Interviewer: An arginine on a helix marks this site, beside a short strand and an acidic loop. The target is translation initiation factor 2 from Bacillota, possibly a single domain, and the binder is a nanobody.

Target sequence: MATTIYESVKNSLIALFRGRWPAFDVFCEDIDKTQEGGRTELEDYIYLDIIPAGNRTVGSGHVDRSILVDAAVHTKGESSGEYLKMAQELDGLLRPVFRFTDQGEARAVTVPDLSFKTVDKLLHCSFTLSFRDSIGEPEAPPFMEELETAVKTNERA

Starting nanobody: QVQLAESGGGLVQAGGSLRLSCAASGRGVRADTLGWFRQAPGKERDFVAGITVSDGTTYYADSVKGRFTITRDNYKNTLYLQMDSLKPEDTAVYYCKGLYLNLRTRRFFRVWGQGTLVTVSS

Structure prediction before any mutation:
Amino acid sequence: MATTIYESVKNSLIALFRGRWPAFDVFCEDIDKTQEGGRTELEDYIYLDIIPAGNRTVGSGHVDRSILVDAAVHTKGESSGEYLKMAQELDGLLRPVFRFTDQGEARAVTVPDLSFKTVDKLLHCSFTLSFRDSIGEPEAPPFMEELETAVKTNERA
Amino acid sequence: QVQLAESGGGLVQAGGSLRLSCAASGRGVRADTLGWFRQAPGKERDFVAGITVSDGTTYYADSVKGRFTITRDNYKNTLYLQMDSLKPEDTAVYYCKGLYLNLRTRRFFRVWGQGTLVTVSS
């Protein structure tokens, strides 16, 4: 089964973070604290939450996708100084353009802003990836104007 | 449910080479990320090298780039660290680490080895 666009984004984000912070555990699923002695708060990690937020039809064979990403960062020291430094590094890593590979094709998505918030001693970095995608529809037969004045898609990101 | 056992440590002169091995045992799991860390006396445990199992992408600390090579033998379920051009500052206890997915519970967990000592004499 082919990798979905969401898996492509996830895998590229994981690779990006591992490349910059190879000592950190990077994961998208729950971690079983009880099997490793229950001390996740004693480790460096990034937890990724990736949410499909929108798929809006924009005409024949195209869709505007919106993907919400939250990266929750933990460092062993849990210090505000470390988190401020990491926030600056995340800004340089993700902005102004995030690049990923989907089905062997290079993609680039503008990331206009990152939102940072420290909650429960975790640095949360939140952003939205908005882009236009081809859905690989079969060649459309020529419809004799049954498609007039459908609801128009917006053109803002 | 996974055990990691390091071997191959020892005493070597500066400029020499060593190959560390990490044998993994366990069932019902999938390796996600494997790596080597080291801890010199009086210092915190530092990252050395890592590999993402799914695509084979490797990562190295700047201090070992070009000198150390991480590889994996999927058939033997063994992780290797080839250490060339060794320096006295490479002296440390070397630990194997894995991030694994439990295939039954679909949850990740970490496993550490017991460590193997590498001493590099000047």
């Amino acid at each position: 089964m082919a990798t979905t666009i969401y898996e492509s984004v996830k895998n590229s984000l994981i690779a990006l973070f591992r490349g910059r912070w190879p000592a950190f555990d990077v994961f998208c699923e729950d971690i079983d604290k009880t099997q490793e002695g229950g001390r996740t708060e004693l480790e460096d990690y990034i937890y990724l939450d990736i949410i499909p937020a929108g798929n809006r039809t924009v005409g024949s064979g195209h869709v505007d996708r919106s993907i919400l990403v939250d990266a929750a960062v933990h460092t062993k020291g849990e210090s505000s100084g470390e988190y401020l430094k990491m926030a600056q590094e995340l800004d340089g890593l993700l902005r102004p353009v995030f690049r990923f590979t989907d089905q062997g094709e290079a993609r680039a998505v503008t990331v206009p802003d990152l939102s940072f918030k420290t909650v429960d001693k975790l640095l949360h970095c939140s952003f939205t990836l908005s882009f236009r995608d081809s859905i690989g529809e079969p060649e459309a037969p020529p419809f004799m104007e049954e498609l007039e004045t459908a609801v128009k898609t917006n053109e803002r990101a | 449910q996974v055990q990691l056992a390091e071997s191959g440590g020892g005493l070597v002169q500066a400029g020499g080479s060593l190959r560390l091995s990490c044998a993994a045992s366990g069932r019902g799991v999938r390796a996600d990320t494997l790596g080597w860390f080291r801890q010199a006396p009086g210092k915190e445990r530092d990252f050395v090298a890592g590999i993402t199992v799914s695509d084979g992408t490797t990562y190295y600390a700047d201090s070992v780039k070009g000198r150390f090579t991480i590889t994996r033998d999927n058939y033997k379920n063994t992780l290797y660290l080839q250490m060339d051009s060794l320096k006295p500052e490479d002296t440390a206890v070397y630990y194997c680490k894995g991030l694994y997915l439990n295939l039954r519970t679909r949850r990740f967990f970490r496993v550490w080895g017991q460590g193997t000592l590498v001493t590099v004499s000047s």

How do they meet?

Designer: Structures and outcomes here are computed, not measured: each binding change reflects how a model rates the variant's interface. Numbering runs sequentially along each chain, without an antibody scheme.

The binder's CDR1 and CDR2 loops meet that arginine, target Arg18. Its framework residues Phe37 and Phe47 cover the patch at target Pro22 and Ala23, while CDR3 follows the strand and acidic loop.

Interviewer: In CDR1, binder Thr33 hydrogen-bonds to target Arg18. What does T33P do?

Designer: It brings a large predicted loss, and the model cannot place the binder reliably. Proline removes the hydroxyl and constrains the backbone, which may distort the loop.

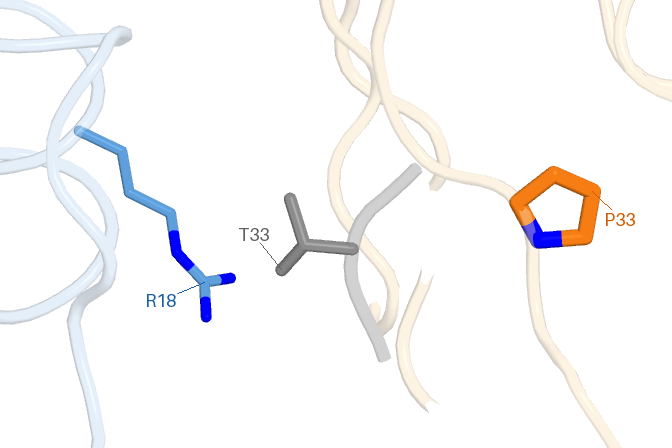
T33P overlaid on the earlier pose near target Arg18, with the old side chain gray, the new one orange and target residues blue. Throughout, dashed lines are the polar contacts of just the one model drawn; the text counts only contacts that most of the models share.

Interviewer: CDR3's Arg110 forms salt bridges with target Asp25 and Glu36, has a backbone hydrogen bond with Glu36, and touches Ile31 and Glu43. What about R110E?

Designer: Predicted binding is much weaker, with no dependable pose. A negative charge among those acidic target residues probably repels them.

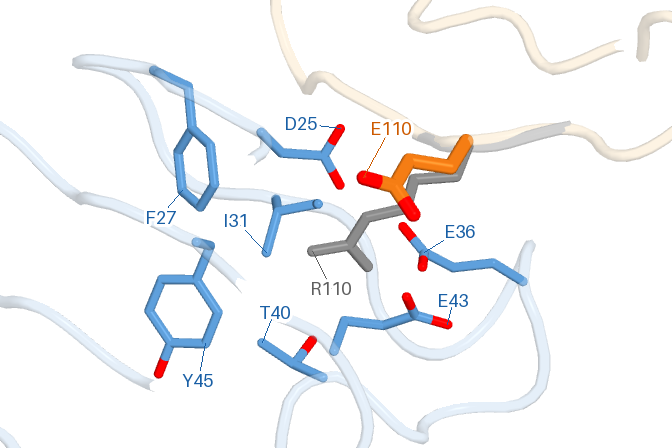
R110E overlaid on the earlier pose, with target Asp25, Ile31, Glu36 and Glu43.

Interviewer: Its neighbour Phe109 only grazes target Ile31, Asp32, Gln35 and Glu36. How does F109Q fare?

Designer: It is far inferior by the score, and its placement is uncertain. Such light contacts don't explain that, though the ring might support CDR3's own shape.

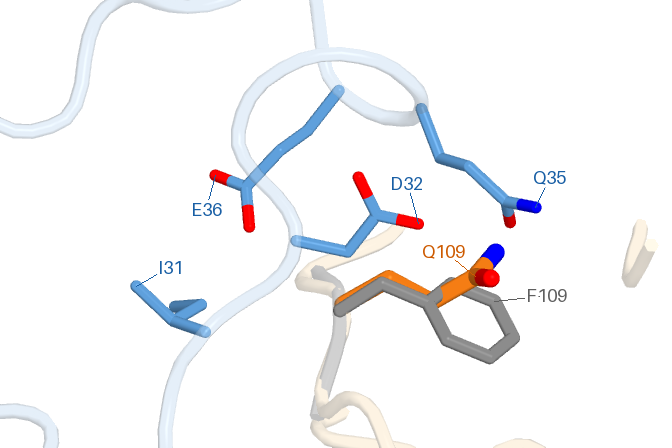
F109Q overlaid on the earlier pose, with target Ile31, Asp32, Gln35 and Glu36.

Interviewer: L99Y changes a CDR3 leucine that scarcely reaches target Val26. What follows?

Designer: Predicted binding is reduced. There is no trustworthy pose to inspect, but tyrosine may be too bulky for the space.

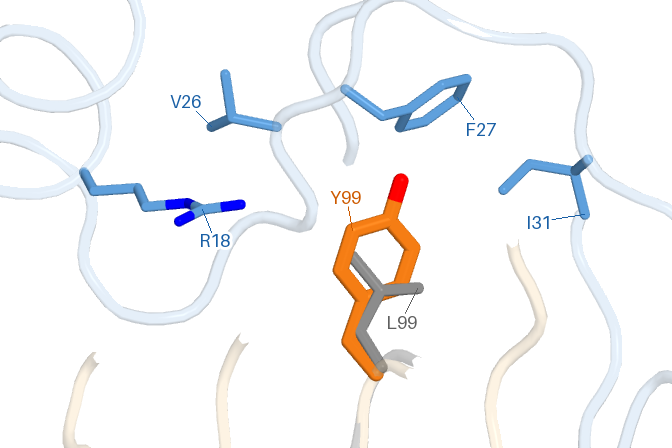
L99Y with target Arg18, Val26, Phe27 and Ile31.

Interviewer: The binder's own Asp32, in CDR1, makes a salt bridge with target Arg18. And D32Y?

Designer: A large predicted loss, leaving the complex unresolved. The mutation removes the charge that complements the arginine and adds a bulky ring, and either could matter.

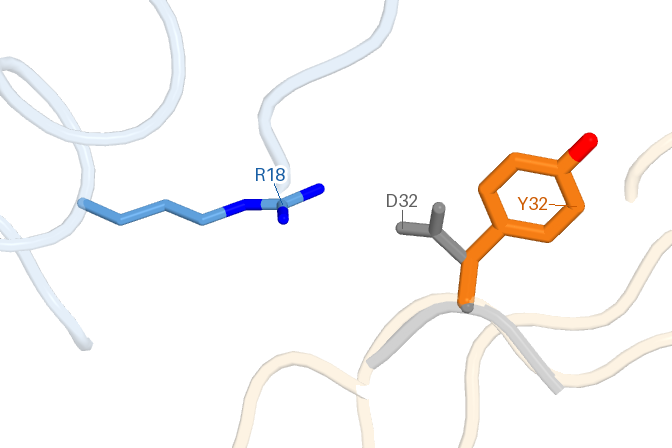
D32Y overlaid on the earlier pose beside target Arg18.

Interviewer: CDR3's Phe108 rests against target Phe27, Glu29 and Ile31, and its backbone hydrogen-bonds to those of target Asp30 and Asp32. What does F108W give?

Designer: Weaker predicted binding, without a clear placement. The larger ring may crowd the target loop and strain that backbone pairing.

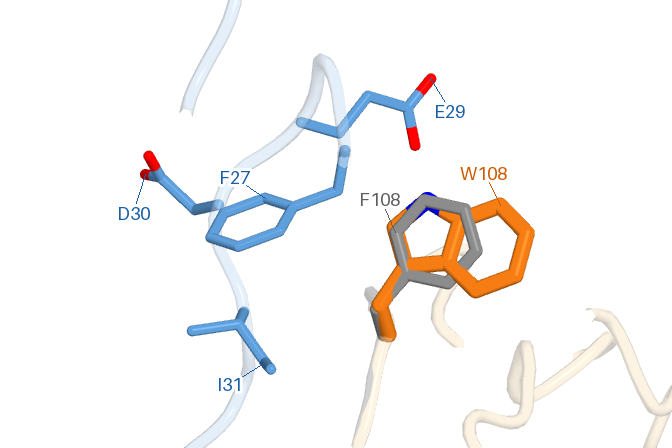
F108W with target Phe27, Glu29, Asp30 and Ile31.

Interviewer: F109Y adds a hydroxyl to the binder ring that brushes the target's acidic loop. What happens?

Designer: Predicted binding is sharply reduced, and no pose is convincing. Again the contacts offer little explanation. Both glutamine and tyrosine add polarity, so this position may need a purely hydrophobic side chain.

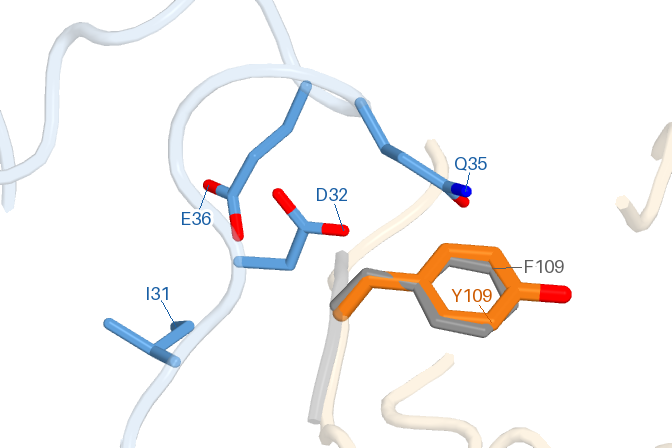
F109Y overlaid on the earlier pose, with target Ile31, Asp32, Gln35 and Glu36.

Interviewer: What about R110S, replacing the binder arginine paired with target Asp25 and Glu36?

Designer: It is inferior by the score, though less so than the glutamate variant. The pose is uncertain, but serine presumably avoids repulsion while giving up the long side chain's contacts.

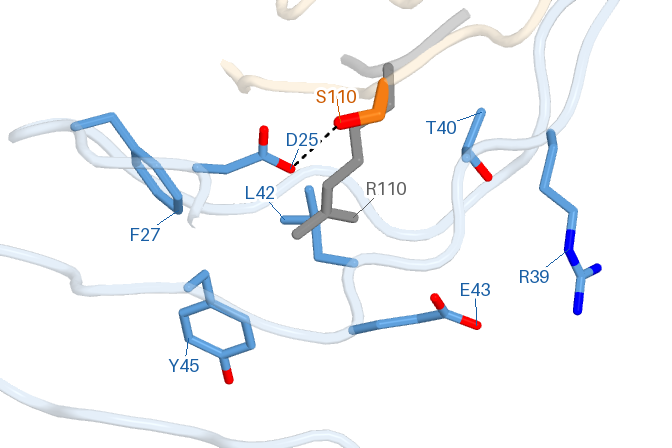
R110S with target Asp25, Phe27, Thr40 and Glu43.

Interviewer: In CDR2, Tyr59 lies against target Arg18, Gly19 and Pro22. How does Y59D do?

Designer: The predicted loss is large, and the binder finds no settled position. A short, charged aspartate probably cannot replace a broad ring over glycine and proline, even with an arginine nearby.

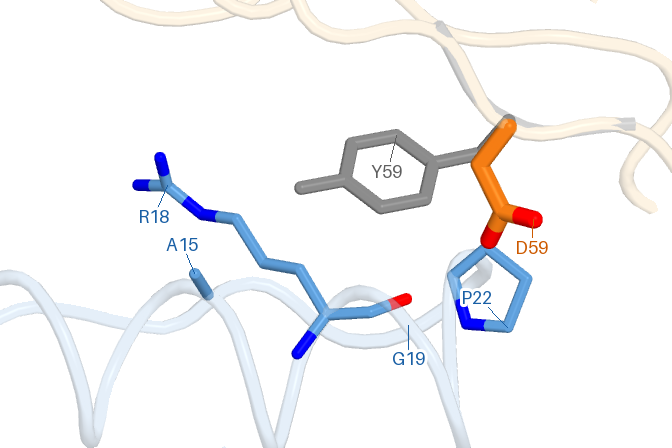
Y59D overlaid on the earlier pose, with target Ala15, Arg18, Gly19 and Pro22.

Interviewer: CDR3's Arg107 leans on target Asp32. What comes of R107P?

Designer: Much weaker predicted binding, with the arrangement in doubt. Besides removing the arginine, proline may bend the backbone just where binder residue 108 pairs with the target.

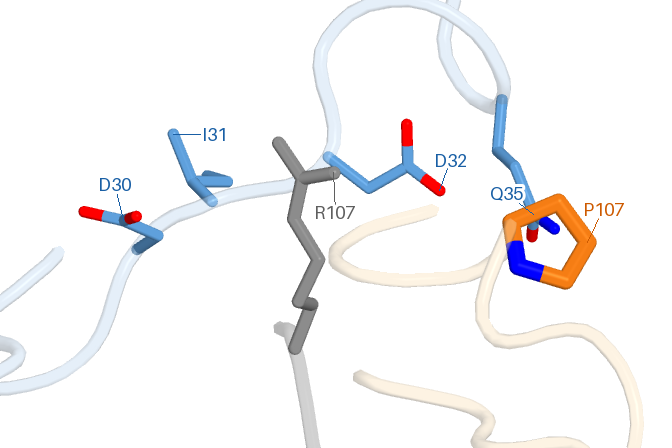
R107P overlaid on the earlier pose, with target Asp30, Ile31, Asp32 and Gln35.

Interviewer: D32S puts serine in place of the binder aspartate that bridges to target Arg18. The result?

Designer: A predicted loss, milder than with tyrosine, and again no reliable pose. Together the two variants suggest that the charge helps and that bulk carries an extra cost.

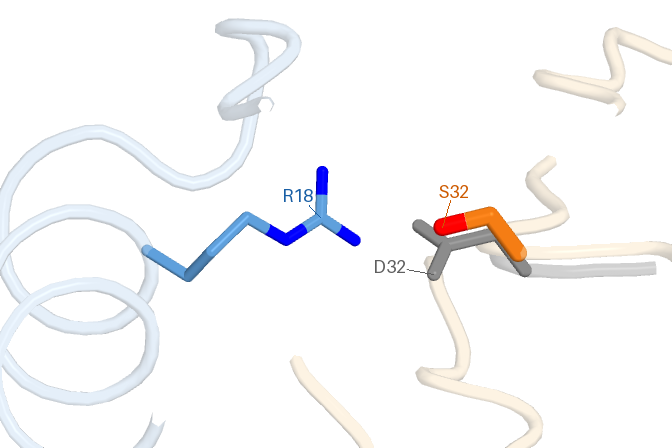
D32S beside target Arg18.

Interviewer: Asn102 in CDR3 makes only glancing contact with target Gln35. What does N102M do?

Designer: That variant is far inferior by the score and cannot be placed with confidence. The contact doesn't account for it; perhaps asparagine helps the loop turn.

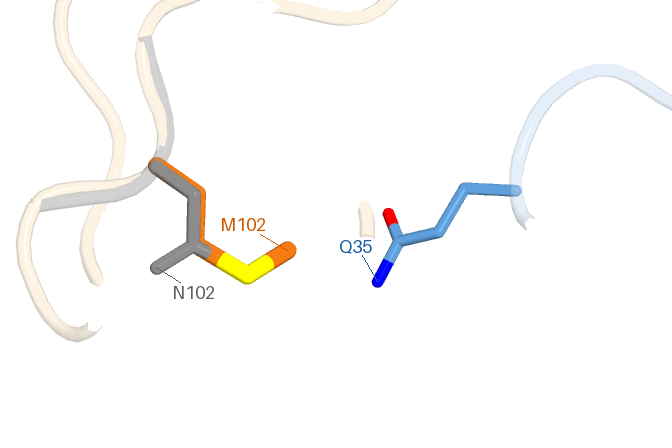
N102M overlaid on the earlier pose beside target Gln35.

Interviewer: And Y59L, at the binder tyrosine covering target Arg18, Gly19 and Pro22?

Designer: Predicted binding is greatly reduced, with no well-defined complex. Hydrophobicity alone seems insufficient, possibly because branched leucine cannot lie flat as a ring does.

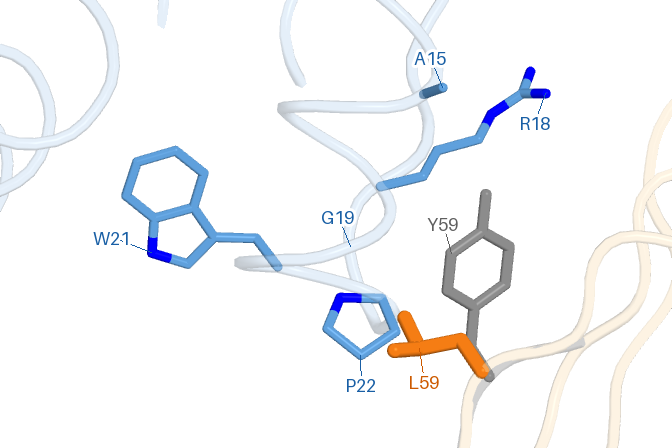
Y59L overlaid on the earlier pose, with target Arg18, Gly19, Trp21 and Pro22.

Interviewer: The working design is still the starting sequence. What about F108Q, replacing the binder ring against target Phe27, Glu29 and Ile31?

Designer: It gives a large predicted gain and becomes the working design. Gln108 still touches target Phe27 and Glu29 and keeps the backbone pairing with Asp30 and Asp32. It gives up the Ile31 contact but adds hydrogen bonds to the target backbone at Cys28 and Glu29. Its amide probably satisfies backbone groups that phenylalanine cannot and that tryptophan is poorly shaped to reach.

Elsewhere, binder Thr33 now rests against target Arg18, while binder Asp32 loses its salt bridge, so that bridge appears dispensable in this variant.

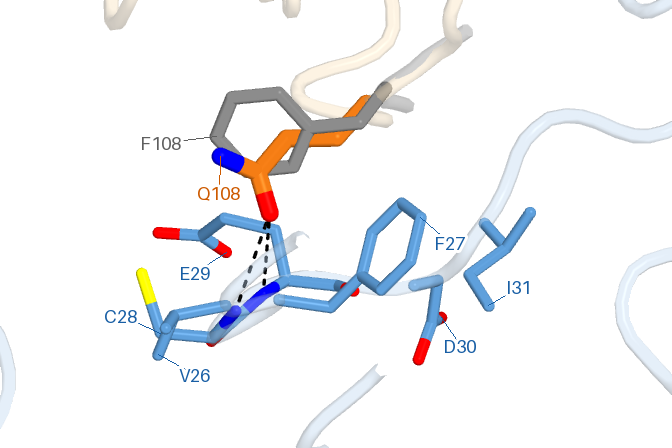
F108Q with target Phe27, Cys28, Glu29, Asp30 and Ile31.

Interviewer: In this design, binder Arg110 touches target Asp25, Phe27 and Glu43, and retains both salt bridges and its backbone bond with Glu36. How does R110L compare?

Designer: Predicted binding is stronger, and the working design becomes F108Q+R110L. Leu110 sits against target Asp25 and Phe27, with a backbone hydrogen bond to Thr40. Hydrophobic contact with the target ring may outweigh the lost salt bridges, which often contribute little when exposed to water. Serine and glutamate would offer less of that contact, although those variants also lack Gln108.

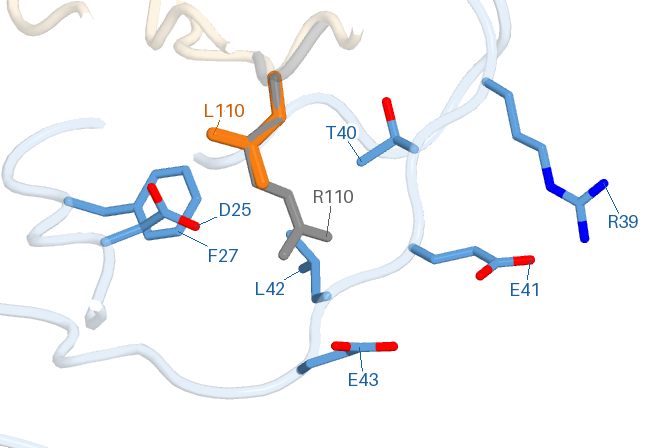
R110L with target Asp25, Phe27, Thr40 and Glu43.

Interviewer: Binder Thr33 now lies against target Arg18. What does T33Y change?

Designer: Predicted binding is improved, and the mutation is carried forward. Tyr33 keeps the Arg18 contact and hydrogen-bonds to the backbone of target Pro22. Binder Asp32 regains its salt bridge with Arg18, while binder Leu101 loses contact with target Glu29. The likely advantage is reach: the ring can flank the arginine while its hydroxyl finds the backbone, which proline cannot do.

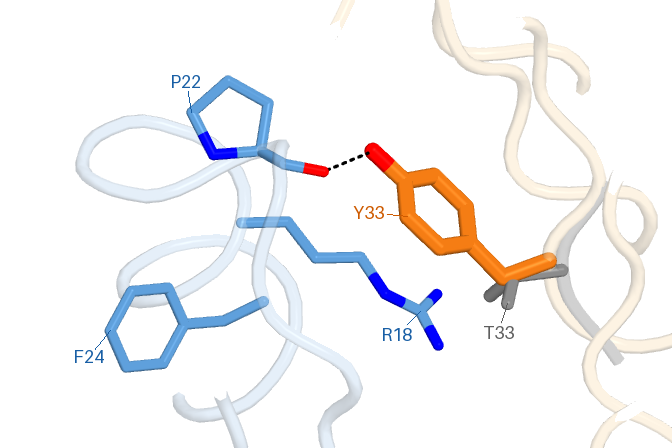
T33Y with target Arg18, Pro22 and Phe24.

Interviewer: Binder Tyr59 still covers target Arg18, Gly19 and Pro22. What about Y59H?

Designer: Predicted binding is essentially unchanged, so the working design keeps tyrosine. His59 retains only the Pro22 contact. A flat ring over that proline may be what counts, which would fit the losses with aspartate and leucine in the starting design.

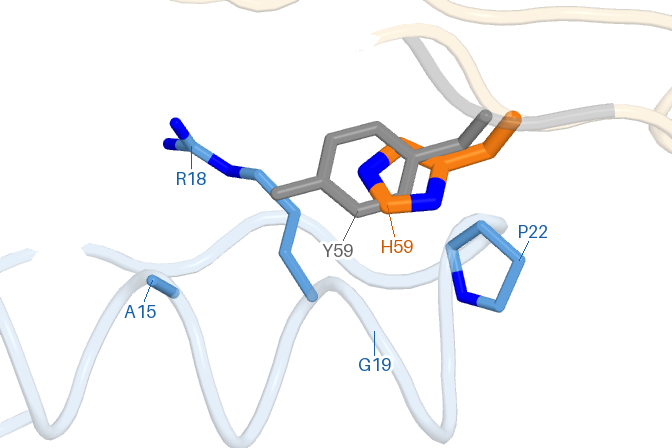
Y59H with target Ala15, Arg18, Gly19 and Pro22.

Interviewer: Which design comes out best overall?

Designer: F108Q+R110L+T33Y, which is far superior to the start by the score and has a confidently predicted interface.

Final sequence: QVQLAESGGGLVQAGGSLRLSCAASGRGVRADYLGWFRQAPGKERDFVAGITVSDGTTYYADSVKGRFTITRDNYKNTLYLQMDSLKPEDTAVYYCKGLYLNLRTRRQFLVWGQGTLVTVSS

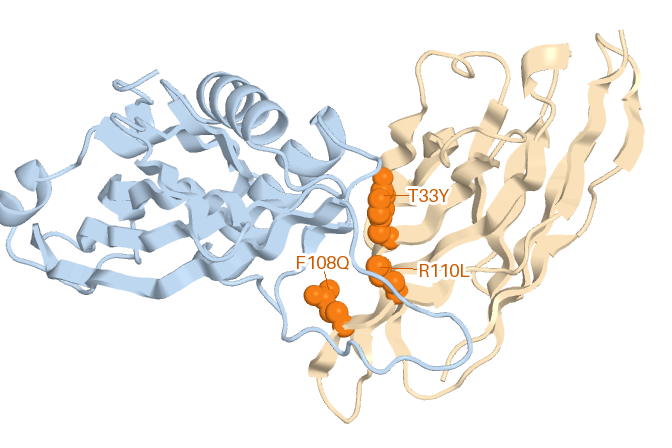
The whole final complex, with the target pale blue, the binder pale orange and the side chains from F108Q+R110L+T33Y as orange spheres.

Interviewer: What does this target want from a binder?

Designer: Around target Arg18 and Pro22, the predictions favor an aspartate at binder position 32, a tyrosine at 33 that reaches the target backbone, and a flat ring at 59. Along the strand and acidic loop, they favor a glutamine at binder position 108 for hydrogen bonds to the backbone, and a leucine at 110 against target Phe27.

Other binder residues contribute in the model but are never varied: Phe37 and Phe47 over target Ala23, Thr52 hydrogen-bonded to target Arg18, and Lys97 paired with target Asp25.

The predictions also favor keeping binder Leu99, Asn102 and Phe109, however slight their initial contacts look. In the final complex, Leu99 meets target Phe27 and Phe109 meets target Gln35. The changes they disfavor in the binder are proline at 33 or 107, an acidic or very small residue at 110, larger side chains at 99 or 108, added polarity at 109, and removal of the charge at 32 or the ring at 59.